Interviewer: What surface of the target does this binder cover?

Designer: It covers threonine-rich beta strands and their adjoining loops on a fibronectin type-III domain-containing protein from unclassified Candidatus Kentron. The binder is a 74-residue minibinder that lays two helices against them. All structures and outcomes here are predictions, with no experiment behind them.

Interviewer: The target sequence is: MATFPKTEEEIIALANDVAGGLQTHSDIFPAPPVDALTLENSITAYASARDAAVSALAASKQATDNKKAALKQMKGELKRILRYAETTTSFDDTKLQGLGWGGRRPRQPLAALGQVLDVVSVEQGDDWIKLSWEKPVDGGKVAAYDVMSRERLSEGSWNTVGMTTDREITLTSQETGKKMEYTVVATNKSGKGPVGNVVMAVL

The starting binder is: SEEEELRRQYEVAKREFEEAEATHKRTSRELMEAKRSGNATPEQLQAYKRATQELISKGHEFNRALFAYEDVLQ

Predicted complex (target, then binder):
């Protein structure tokens, strides 16, 4: 008994074979519910969307690298300016206030954490799941991540099932045969941030 | 001083949390490998469960020590 392929590469290969076969063997398959042209258009649409997704990811990585480089340059320039200003004024805080520099800086409270991003199931098996995520874009420094789970029908109570300073964790001995929800919360001194997006899994 | 003592407590808590993280990763990998081979034992399951409880406990201790240290630095 044939099984439907699971990988995108295998699905595309099958789709091309089916489209070609429907055209070549129209005497065997005179009335397909989806004709070869429609399937070919769908294959082309998928390929175009896949290529666009790859390009967008590459562009995003480049923009992030460019931002980091620009910040490094600006920080270096600021440090050189501030050292010059300090020596030029003989560390006179009143004069340095003209640049917004000098004196003891008031302590700033740690900003509230934003939502953990892109929580995904990277891999899963019978009673285990590997989750990964991205740190919040907003808020202060993350101290740790709480990894939480619940049964979908349990009405909102989250249970901590792991903690980590990394952006990934593998959990085993999870409940099987039930619809489970997983999420991640970032924590710092200001408290817990909002729960991240929810990942649904049946292990 | 109070700051030096809190810094020491933070560094101990951080190391213990990192050790608990490493133990959790190791016991998770070993249990998964044993399950794939059909050779998982109750002892391996219990080791994973203990490592998970320790991970959560040490994570909470790490947060507490870090926050106390950050308070004295303000």
């Amino acid at each position: 008994m044939a099984t439907f392929p699971k990988t995108e590469e295998e699905i595309i290969a099958l789709a091309n074979d089916v489209a070609g076969g429907l055209q070549t063997h129209s005497d065997i398959f005179p009335a397909p519910p989806v004709d070869a042209l429609t399937l070919e258009n769908s294959i082309t649409a998928y390929a175009s969307a896949r290529d666009a997704a790859v390009s967008a990811l590459a562009a995003s990585k480049q923009a992030t690298d460019n931002k980091k480089a620009a910040l490094k340059q600006m920080k270096g320039e600021l440090k050189r300016i501030l050292r010059y200003a300090e020596t030029t004024t003989s560390f006179d805080d009143t004069k340095l206030q003209g640049l917004g520099w000098g004196g003891r800086r008031p302590r700033q409270p740690l900003a509230a954490l934003g939502q953990v991003l892109d929580v995904v199931s990277v891999e899963q098996g019978d009673d285990w799941i590997k989750l990964s995520w991205e740190k919040p874009v907003d808020g202060g420094k993350v101290a740790a991540y709480d990894v939480m789970s619940r049964e979908r029908l349990s009405e909102g109570s989250w249970n901590t099932v792991g903690m980590t300073t990394d952006r990934e964790i593998t959990l085993t001995s999870q409940e099987t045969g039930k619809k489970m929800e997983y999420t991640v919360v970032a924590t710092n001194k200001s408290g817990k941030g909002p729960v991240g997006n929810v990942v649904m899994a049946v292990l | 001083s109070e700051e030096e003592e809190l810094r020491r407590q933070y560094e101990v808590a951080k190391r213990e949390f990192e050790e608990a993280e490493a133990t959790h990763k190791r016991t998770s990998r070993e249990l998964m490998e044993a399950k794939r081979s059909g050779n998982a034992t109750p002892e391996q399951l219990q080791a994973y469960k203990r490592a998970t409880q320790e991970l959560i406990s040490k994570g909470h201790e790490f947060n507490r020590a870090l926050f106390a240290y950050e308070d004295v630095l303000q």

What happens with p.Ser28Glu + p.Met32Phe + p.Tyr48Leu in the binder?

Designer: Ser28 grazes target Thr170 and Thr172, and Met32 rests on those and Trp128. Binder Tyr48 touches target Ser173 and hydrogen-bonds to the Thr172 backbone. The step is a large predicted loss. No reliable pose emerges, and no single mutation can be blamed.

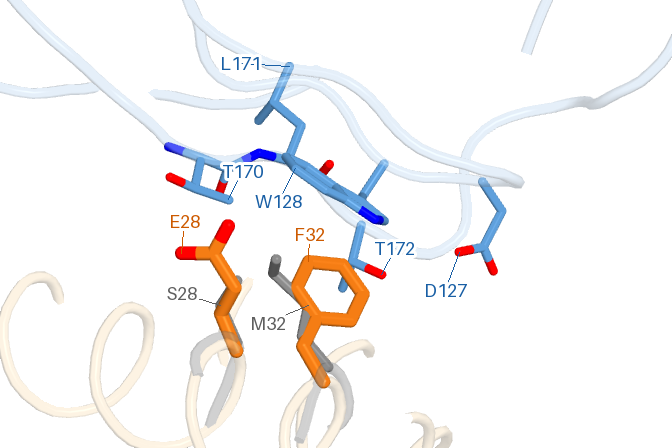
Binder p.Met32Phe + p.Ser28Glu overlaid on the earlier pose, old side chains gray and new ones orange, with target Trp128, Thr170 and Thr172 in blue. Each close-up shows one of several predicted models, with close polar atoms joined by dashes; some don't hold up in repeat predictions, and the text doesn't count them.

Interviewer: And p.Glu21Thr + p.Leu55Ile + p.Gln74Asn?

Designer: Glu21, in the first helix, hydrogen-bonds to target Thr164 and Thr165 but sits near the similarly charged Asp166. Leu55, in the second, contacts target Met163, and terminal Gln74 skims target Arg107 and Lys189. This comes out ahead in the prediction and becomes the baseline. Ile55 meets target Gly162, while Thr21 and Asn74 make only faint contact. Relief of charge repulsion may explain it.

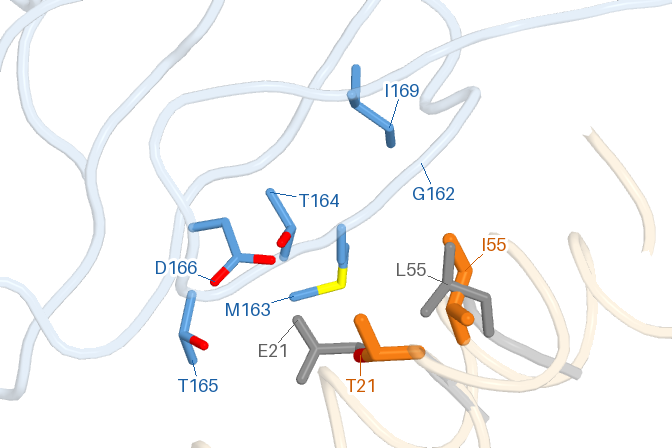
Binder p.Glu21Thr + p.Leu55Ile beside target Gly162, Met163, Thr164 and Asp166.

Interviewer: What about p.Ile56Thr?

Designer: Ile56 lies along the target strand at Thr160, Val161 and Gly162. The variant falls far behind in the prediction, with no dependable pose. Threonine is also beta-branched, but probably too small and polar to cover that stretch.

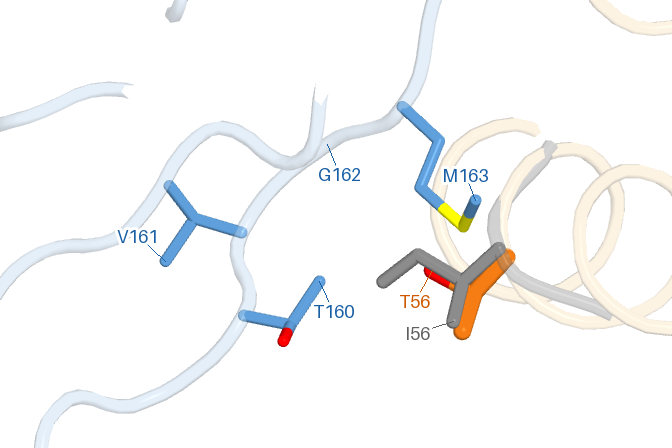
Binder p.Ile56Thr overlaid on the earlier pose, with target Thr160 through Met163.

Interviewer: How does p.Lys35Met fare?

Designer: Lys35 forms a salt bridge with Asp127 in a target loop. Replacing it is a predicted loss. Methionine still touches the aspartate, so the missing positive charge is the likely cost.

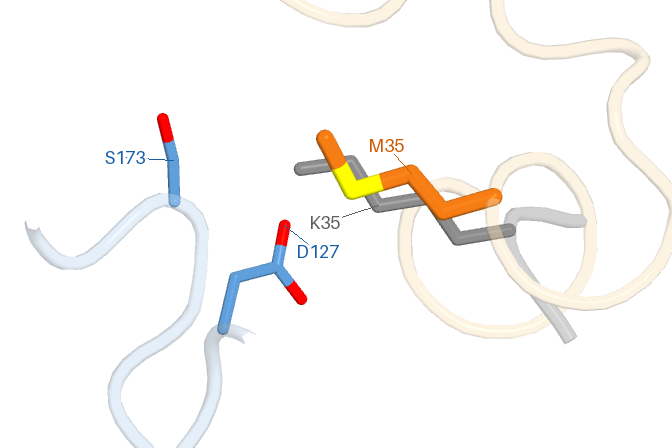
Binder p.Lys35Met near target Asp127 and Ser173.

Interviewer: And p.Phe67Leu?

Designer: Phe67, late in the second helix, nestles against target Ala143, Thr187, Asn188 and Lys189. The predicted loss is large, and the binder has no trustworthy placement. Leucine is hydrophobic too, but presumably cannot match the ring's broad surface.

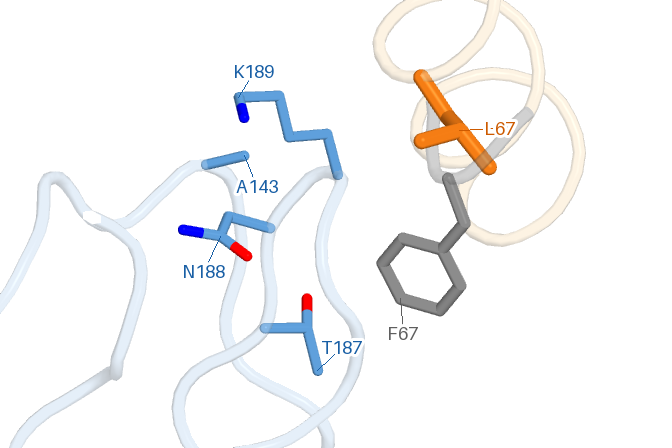
Binder p.Phe67Leu with target Ala143, Thr187, Asn188 and Lys189.

Interviewer: What does the reversal p.Ile55Leu do?

Designer: Ile55 sits on target Gly162. The prediction is about level, so the baseline keeps isoleucine. Leucine returns to target Met163. This suggests the earlier gain owes more to binder position 21 or 74.

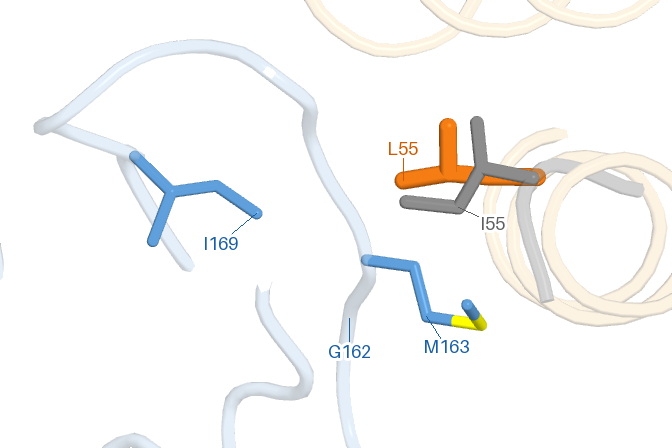
Binder p.Ile55Leu beside target Gly162, Met163 and Ile169.

Interviewer: And p.Thr21Met?

Designer: Thr21 only brushes target Thr164 and Asp166. Methionine brings a predicted gain and is carried forward. It lies against target Thr164 and Thr165, and binder Met32 recovers its contact with target Thr170. A long, neutral side chain plausibly offers the original glutamate's reach without its repulsion.

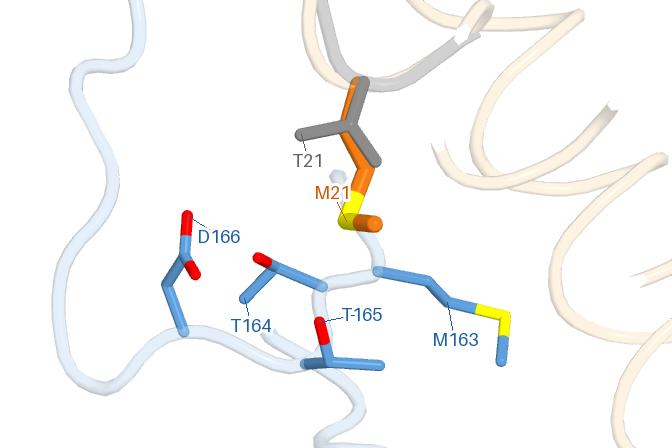
Binder p.Thr21Met with target Thr164, Thr165 and Asp166.

Interviewer: What about p.Ser28Ala?

Designer: Ser28 has marginal contact with target Thr170 and Thr172. Alanine comes out ahead in the prediction and joins the baseline. Its contacts are just as faint, though distant binder Asn74 now meets target Arg107. The local contacts don't explain the gain; alanine's preference for helices might.

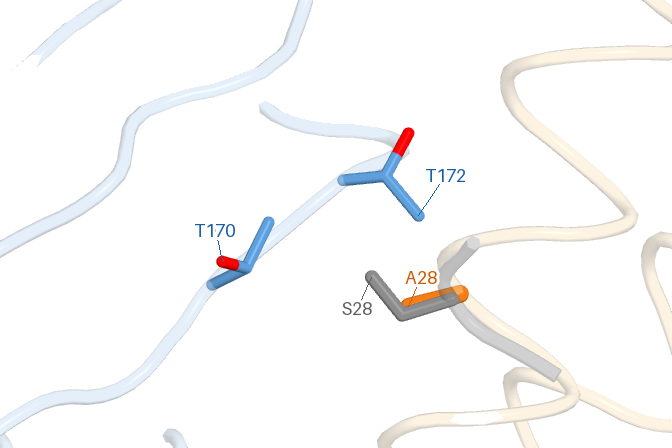
Binder p.Ser28Ala near target Thr170 and Thr172.

Interviewer: How about p.Glu70Tyr?

Designer: Glu70 hardly reaches target Lys189. The mutation gives a large predicted loss. Tyrosine finds no lasting partner, binder Asn74 leaves target Arg107, and binder Asn63 gains a hydrogen bond to target Thr187. These shifts don't readily account for so big a drop.

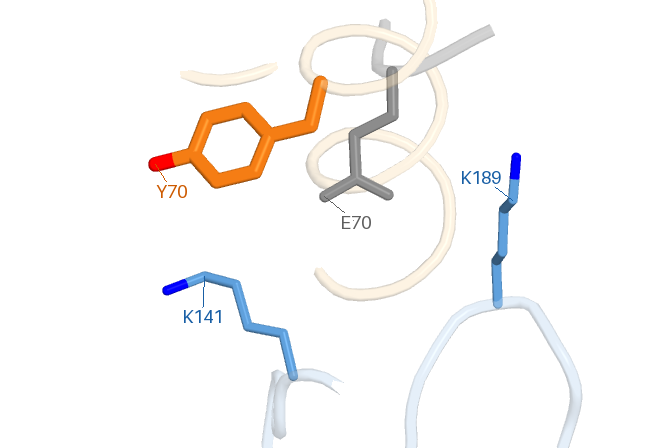
Binder p.Glu70Tyr with target Lys141 and Lys189.

Interviewer: And p.Phe17Asn?

Designer: Phe17, in the first helix, covers target Met163, Thr164 and Thr165. Asparagine lands far behind in the prediction, without a credible pose. A small amide probably cannot bury the methionine and the threonine methyl groups as a ring does.

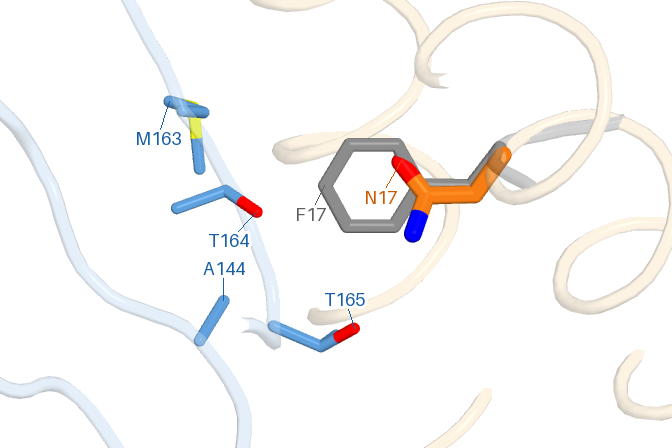
Binder p.Phe17Asn overlaid on the earlier pose, with target Met163, Thr164 and Thr165.

Interviewer: What happens with p.Phe67Arg?

Designer: In this baseline, Phe67 contacts target Ala143, Asn188 and Lys189. The result is a large predicted loss. Arginine keeps only Lys189, whose salt bridge moves from binder Asp71 to Glu70. Positive charge beside a lysine may hurt, but with leucine also behind, the missing ring is the likelier common cause.

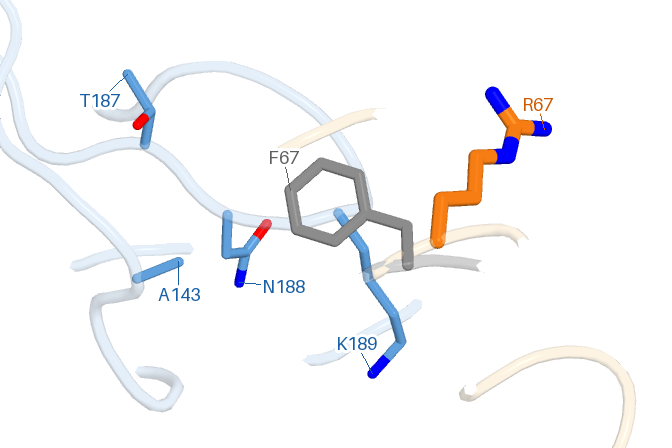
Binder p.Phe67Arg beside target Ala143, Asn188 and Lys189.

Interviewer: And p.His24Ile + p.Leu31Glu + p.Met32Gly?

Designer: His24 leans on target Ile169, Leu31 skims target Thr172 and Ser173, and Met32 spans target Trp128, Thr170 and Thr172. Together the mutations come out far behind in the prediction. Ile24 and Gly32 hold no stable contact, while Glu31 hydrogen-bonds to target Thr172 but approaches the negative Asp127. Lost packing, repulsion and a helix loosened by glycine could all contribute.

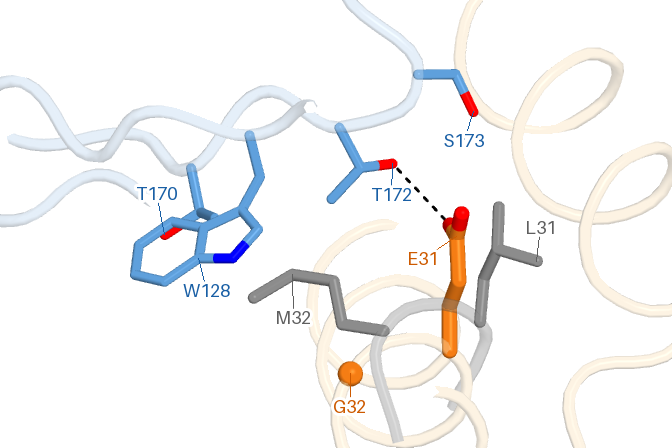
Binder p.Leu31Glu + p.Met32Gly with target Trp128, Thr170, Thr172 and Ser173.

Interviewer: What of p.Met32Arg + p.Tyr48Pro + p.Ile56Met?

Designer: Met32 covers the patch around target Trp128, Tyr48 bonds to the target's Thr172 backbone, and Ile56 now spans target Thr160 through Met163. A large predicted loss follows. Met56 retains the strand contacts and Arg32 still reaches target Trp128 and Thr170, but Pro48 loses the hydrogen bond. Proline also disrupts helices, making it a suspect, though its effect isn't isolated.

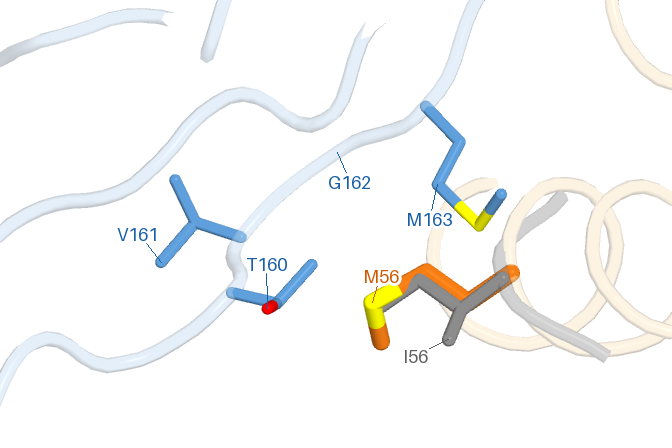
Binder p.Ile56Met against target Thr160 through Met163.

Interviewer: And p.Asn74Asp?

Designer: Asn74, at the binder's tip, touches target Arg107. The prediction is essentially unchanged, so asparagine stays. Aspartate instead forms a salt bridge with target Lys189, perhaps an even trade at a flexible chain end.

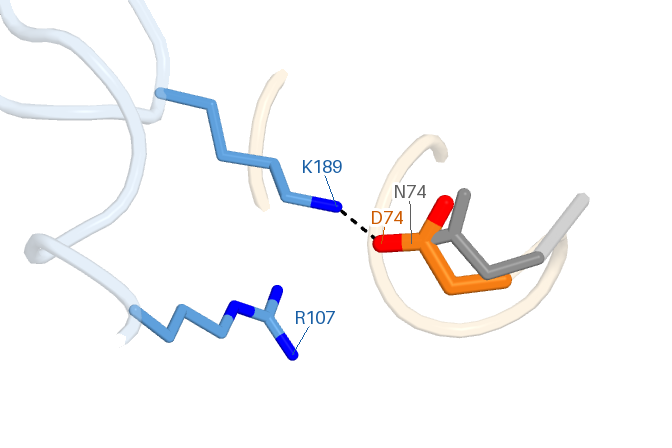
Binder p.Asn74Asp near target Arg107 and Lys189.

Interviewer: How does p.Tyr48Ser + p.Ile56Asn + p.Glu70Asp do?

Designer: Tyr48 engages target Thr172 and Ser173, Ile56 covers the strand around target Gly162, and Glu70 grazes target Lys189. The step ends far behind in the prediction. Yet Ser48 hydrogen-bonds to target Thr172, Asn56 bonds to the target backbone at Gly162 and Met163, and Asp70 pairs with target Lys189. New polar bonds apparently fail to repay the lost packing of larger side chains.

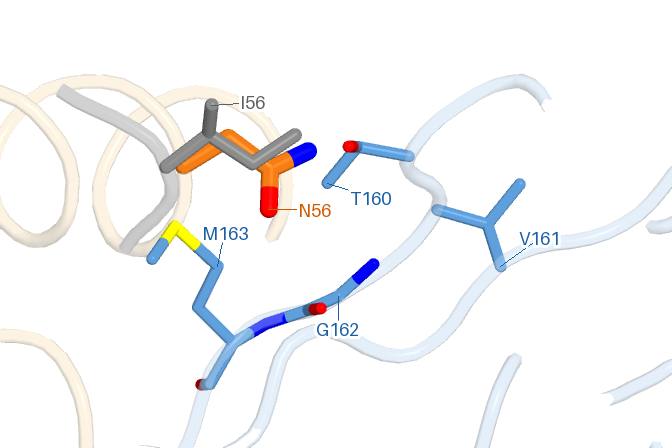
Binder p.Ile56Asn beside target Thr160 through Met163.

Interviewer: What about p.His60Ser?

Designer: His60 rests on target Met163. Serine roughly ties in the prediction, and the baseline keeps histidine. The shorter side chain scarcely reaches the methionine, so this contact seems dispensable.

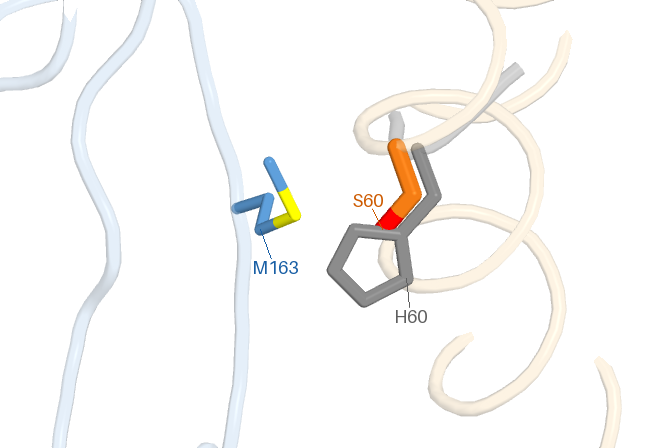
Binder p.His60Ser with target Met163.

Interviewer: And p.Ile55Trp + p.Asp71His + p.Asn74Arg?

Designer: Ile55 contacts target Gly162, Asp71 forms a salt bridge with target Lys189, and Asn74 touches target Arg107. This is a large predicted loss, leaving no convincing pose. Tryptophan may crowd the strand, histidine gives up the negative charge, and arginine may repel the target's basic residues. Their shares can't be separated.

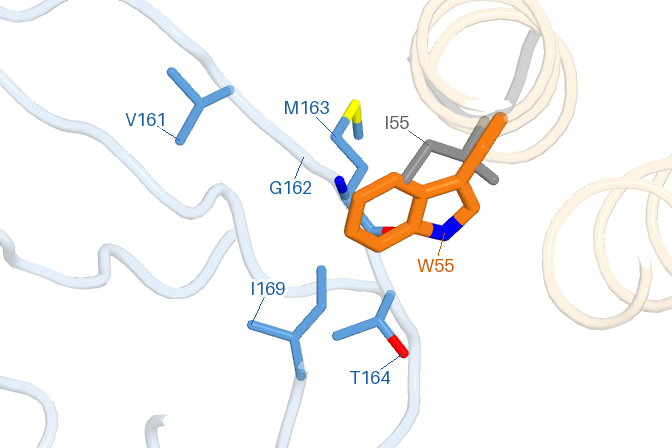
Binder p.Ile55Trp overlaid on the earlier pose, with target Gly162, Met163 and Ile169.

Interviewer: What does p.Asp71Gln do by itself?

Designer: Asp71 pairs with target Lys189 from the end of the second helix. Glutamine comes out far behind in the prediction. It holds no persistent contact, and binder Phe67 slips off target Ala143 and Asn188. Although other contacts appear, the salt bridge may be what keeps that ring seated.

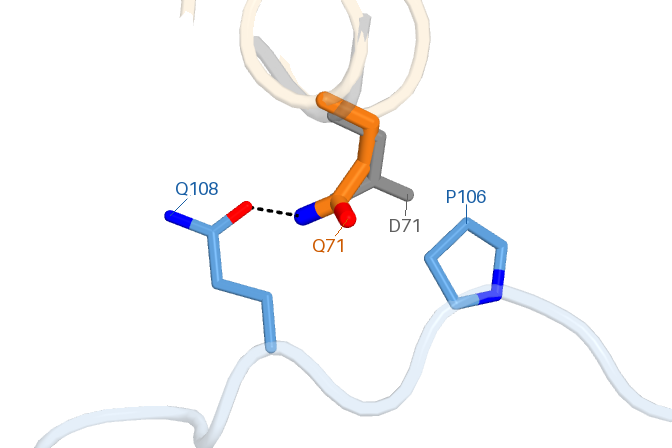
Binder p.Asp71Gln, the old binder overlaid on the new pose, with target Pro106 and Gln108.

Interviewer: Which design is best overall?

Designer: The baseline carrying p.Glu21Met + p.Ser28Ala + p.Leu55Ile + p.Gln74Asn relative to the start. It comes out far ahead of the starting binder in the prediction, with a confidently modelled interface.

Its sequence is: SEEEELRRQYEVAKREFEEAMATHKRTARELMEAKRSGNATPEQLQAYKRATQEIISKGHEFNRALFAYEDVLN

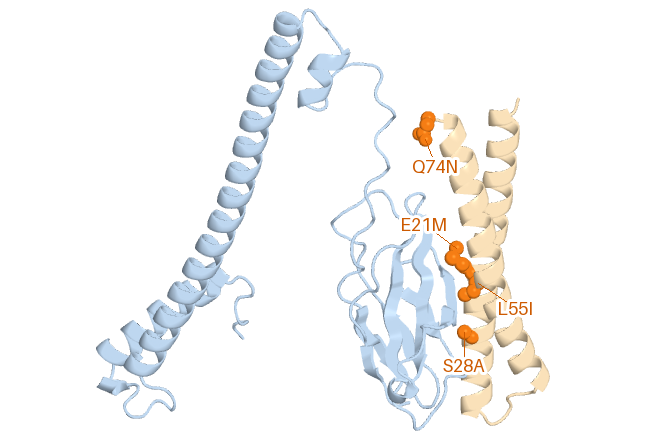
The final complex, target pale blue and binder pale orange, with side chains that differ from the start as orange spheres.

Interviewer: So what does this target want from a binder?

Designer: The predictions favor hydrophobic cover on the strands: binder Phe17 over target Met163 to Thr165, binder Ile56 along target Thr160 to Met163, and the binder's aromatic Phe67 by target Ala143 and Asn188. They also favor salt bridges at the loops, from binder Lys35 to target Asp127 and from binder Asp71 to target Lys189.

On the binder, position 21 does best with long, neutral methionine, and position 28 with alanine. Met32 and Tyr48 look worth keeping, though they change only alongside other mutations. There is room for leucine or isoleucine at 55, histidine or serine at 60, and asparagine or aspartate at 74.

The predictions argue against shrinking the hydrophobic anchors or making them polar, neutralizing either salt bridge, putting tyrosine at binder position 70 and, more tentatively, placing acidic side chains beside target Asp127 or Asp166.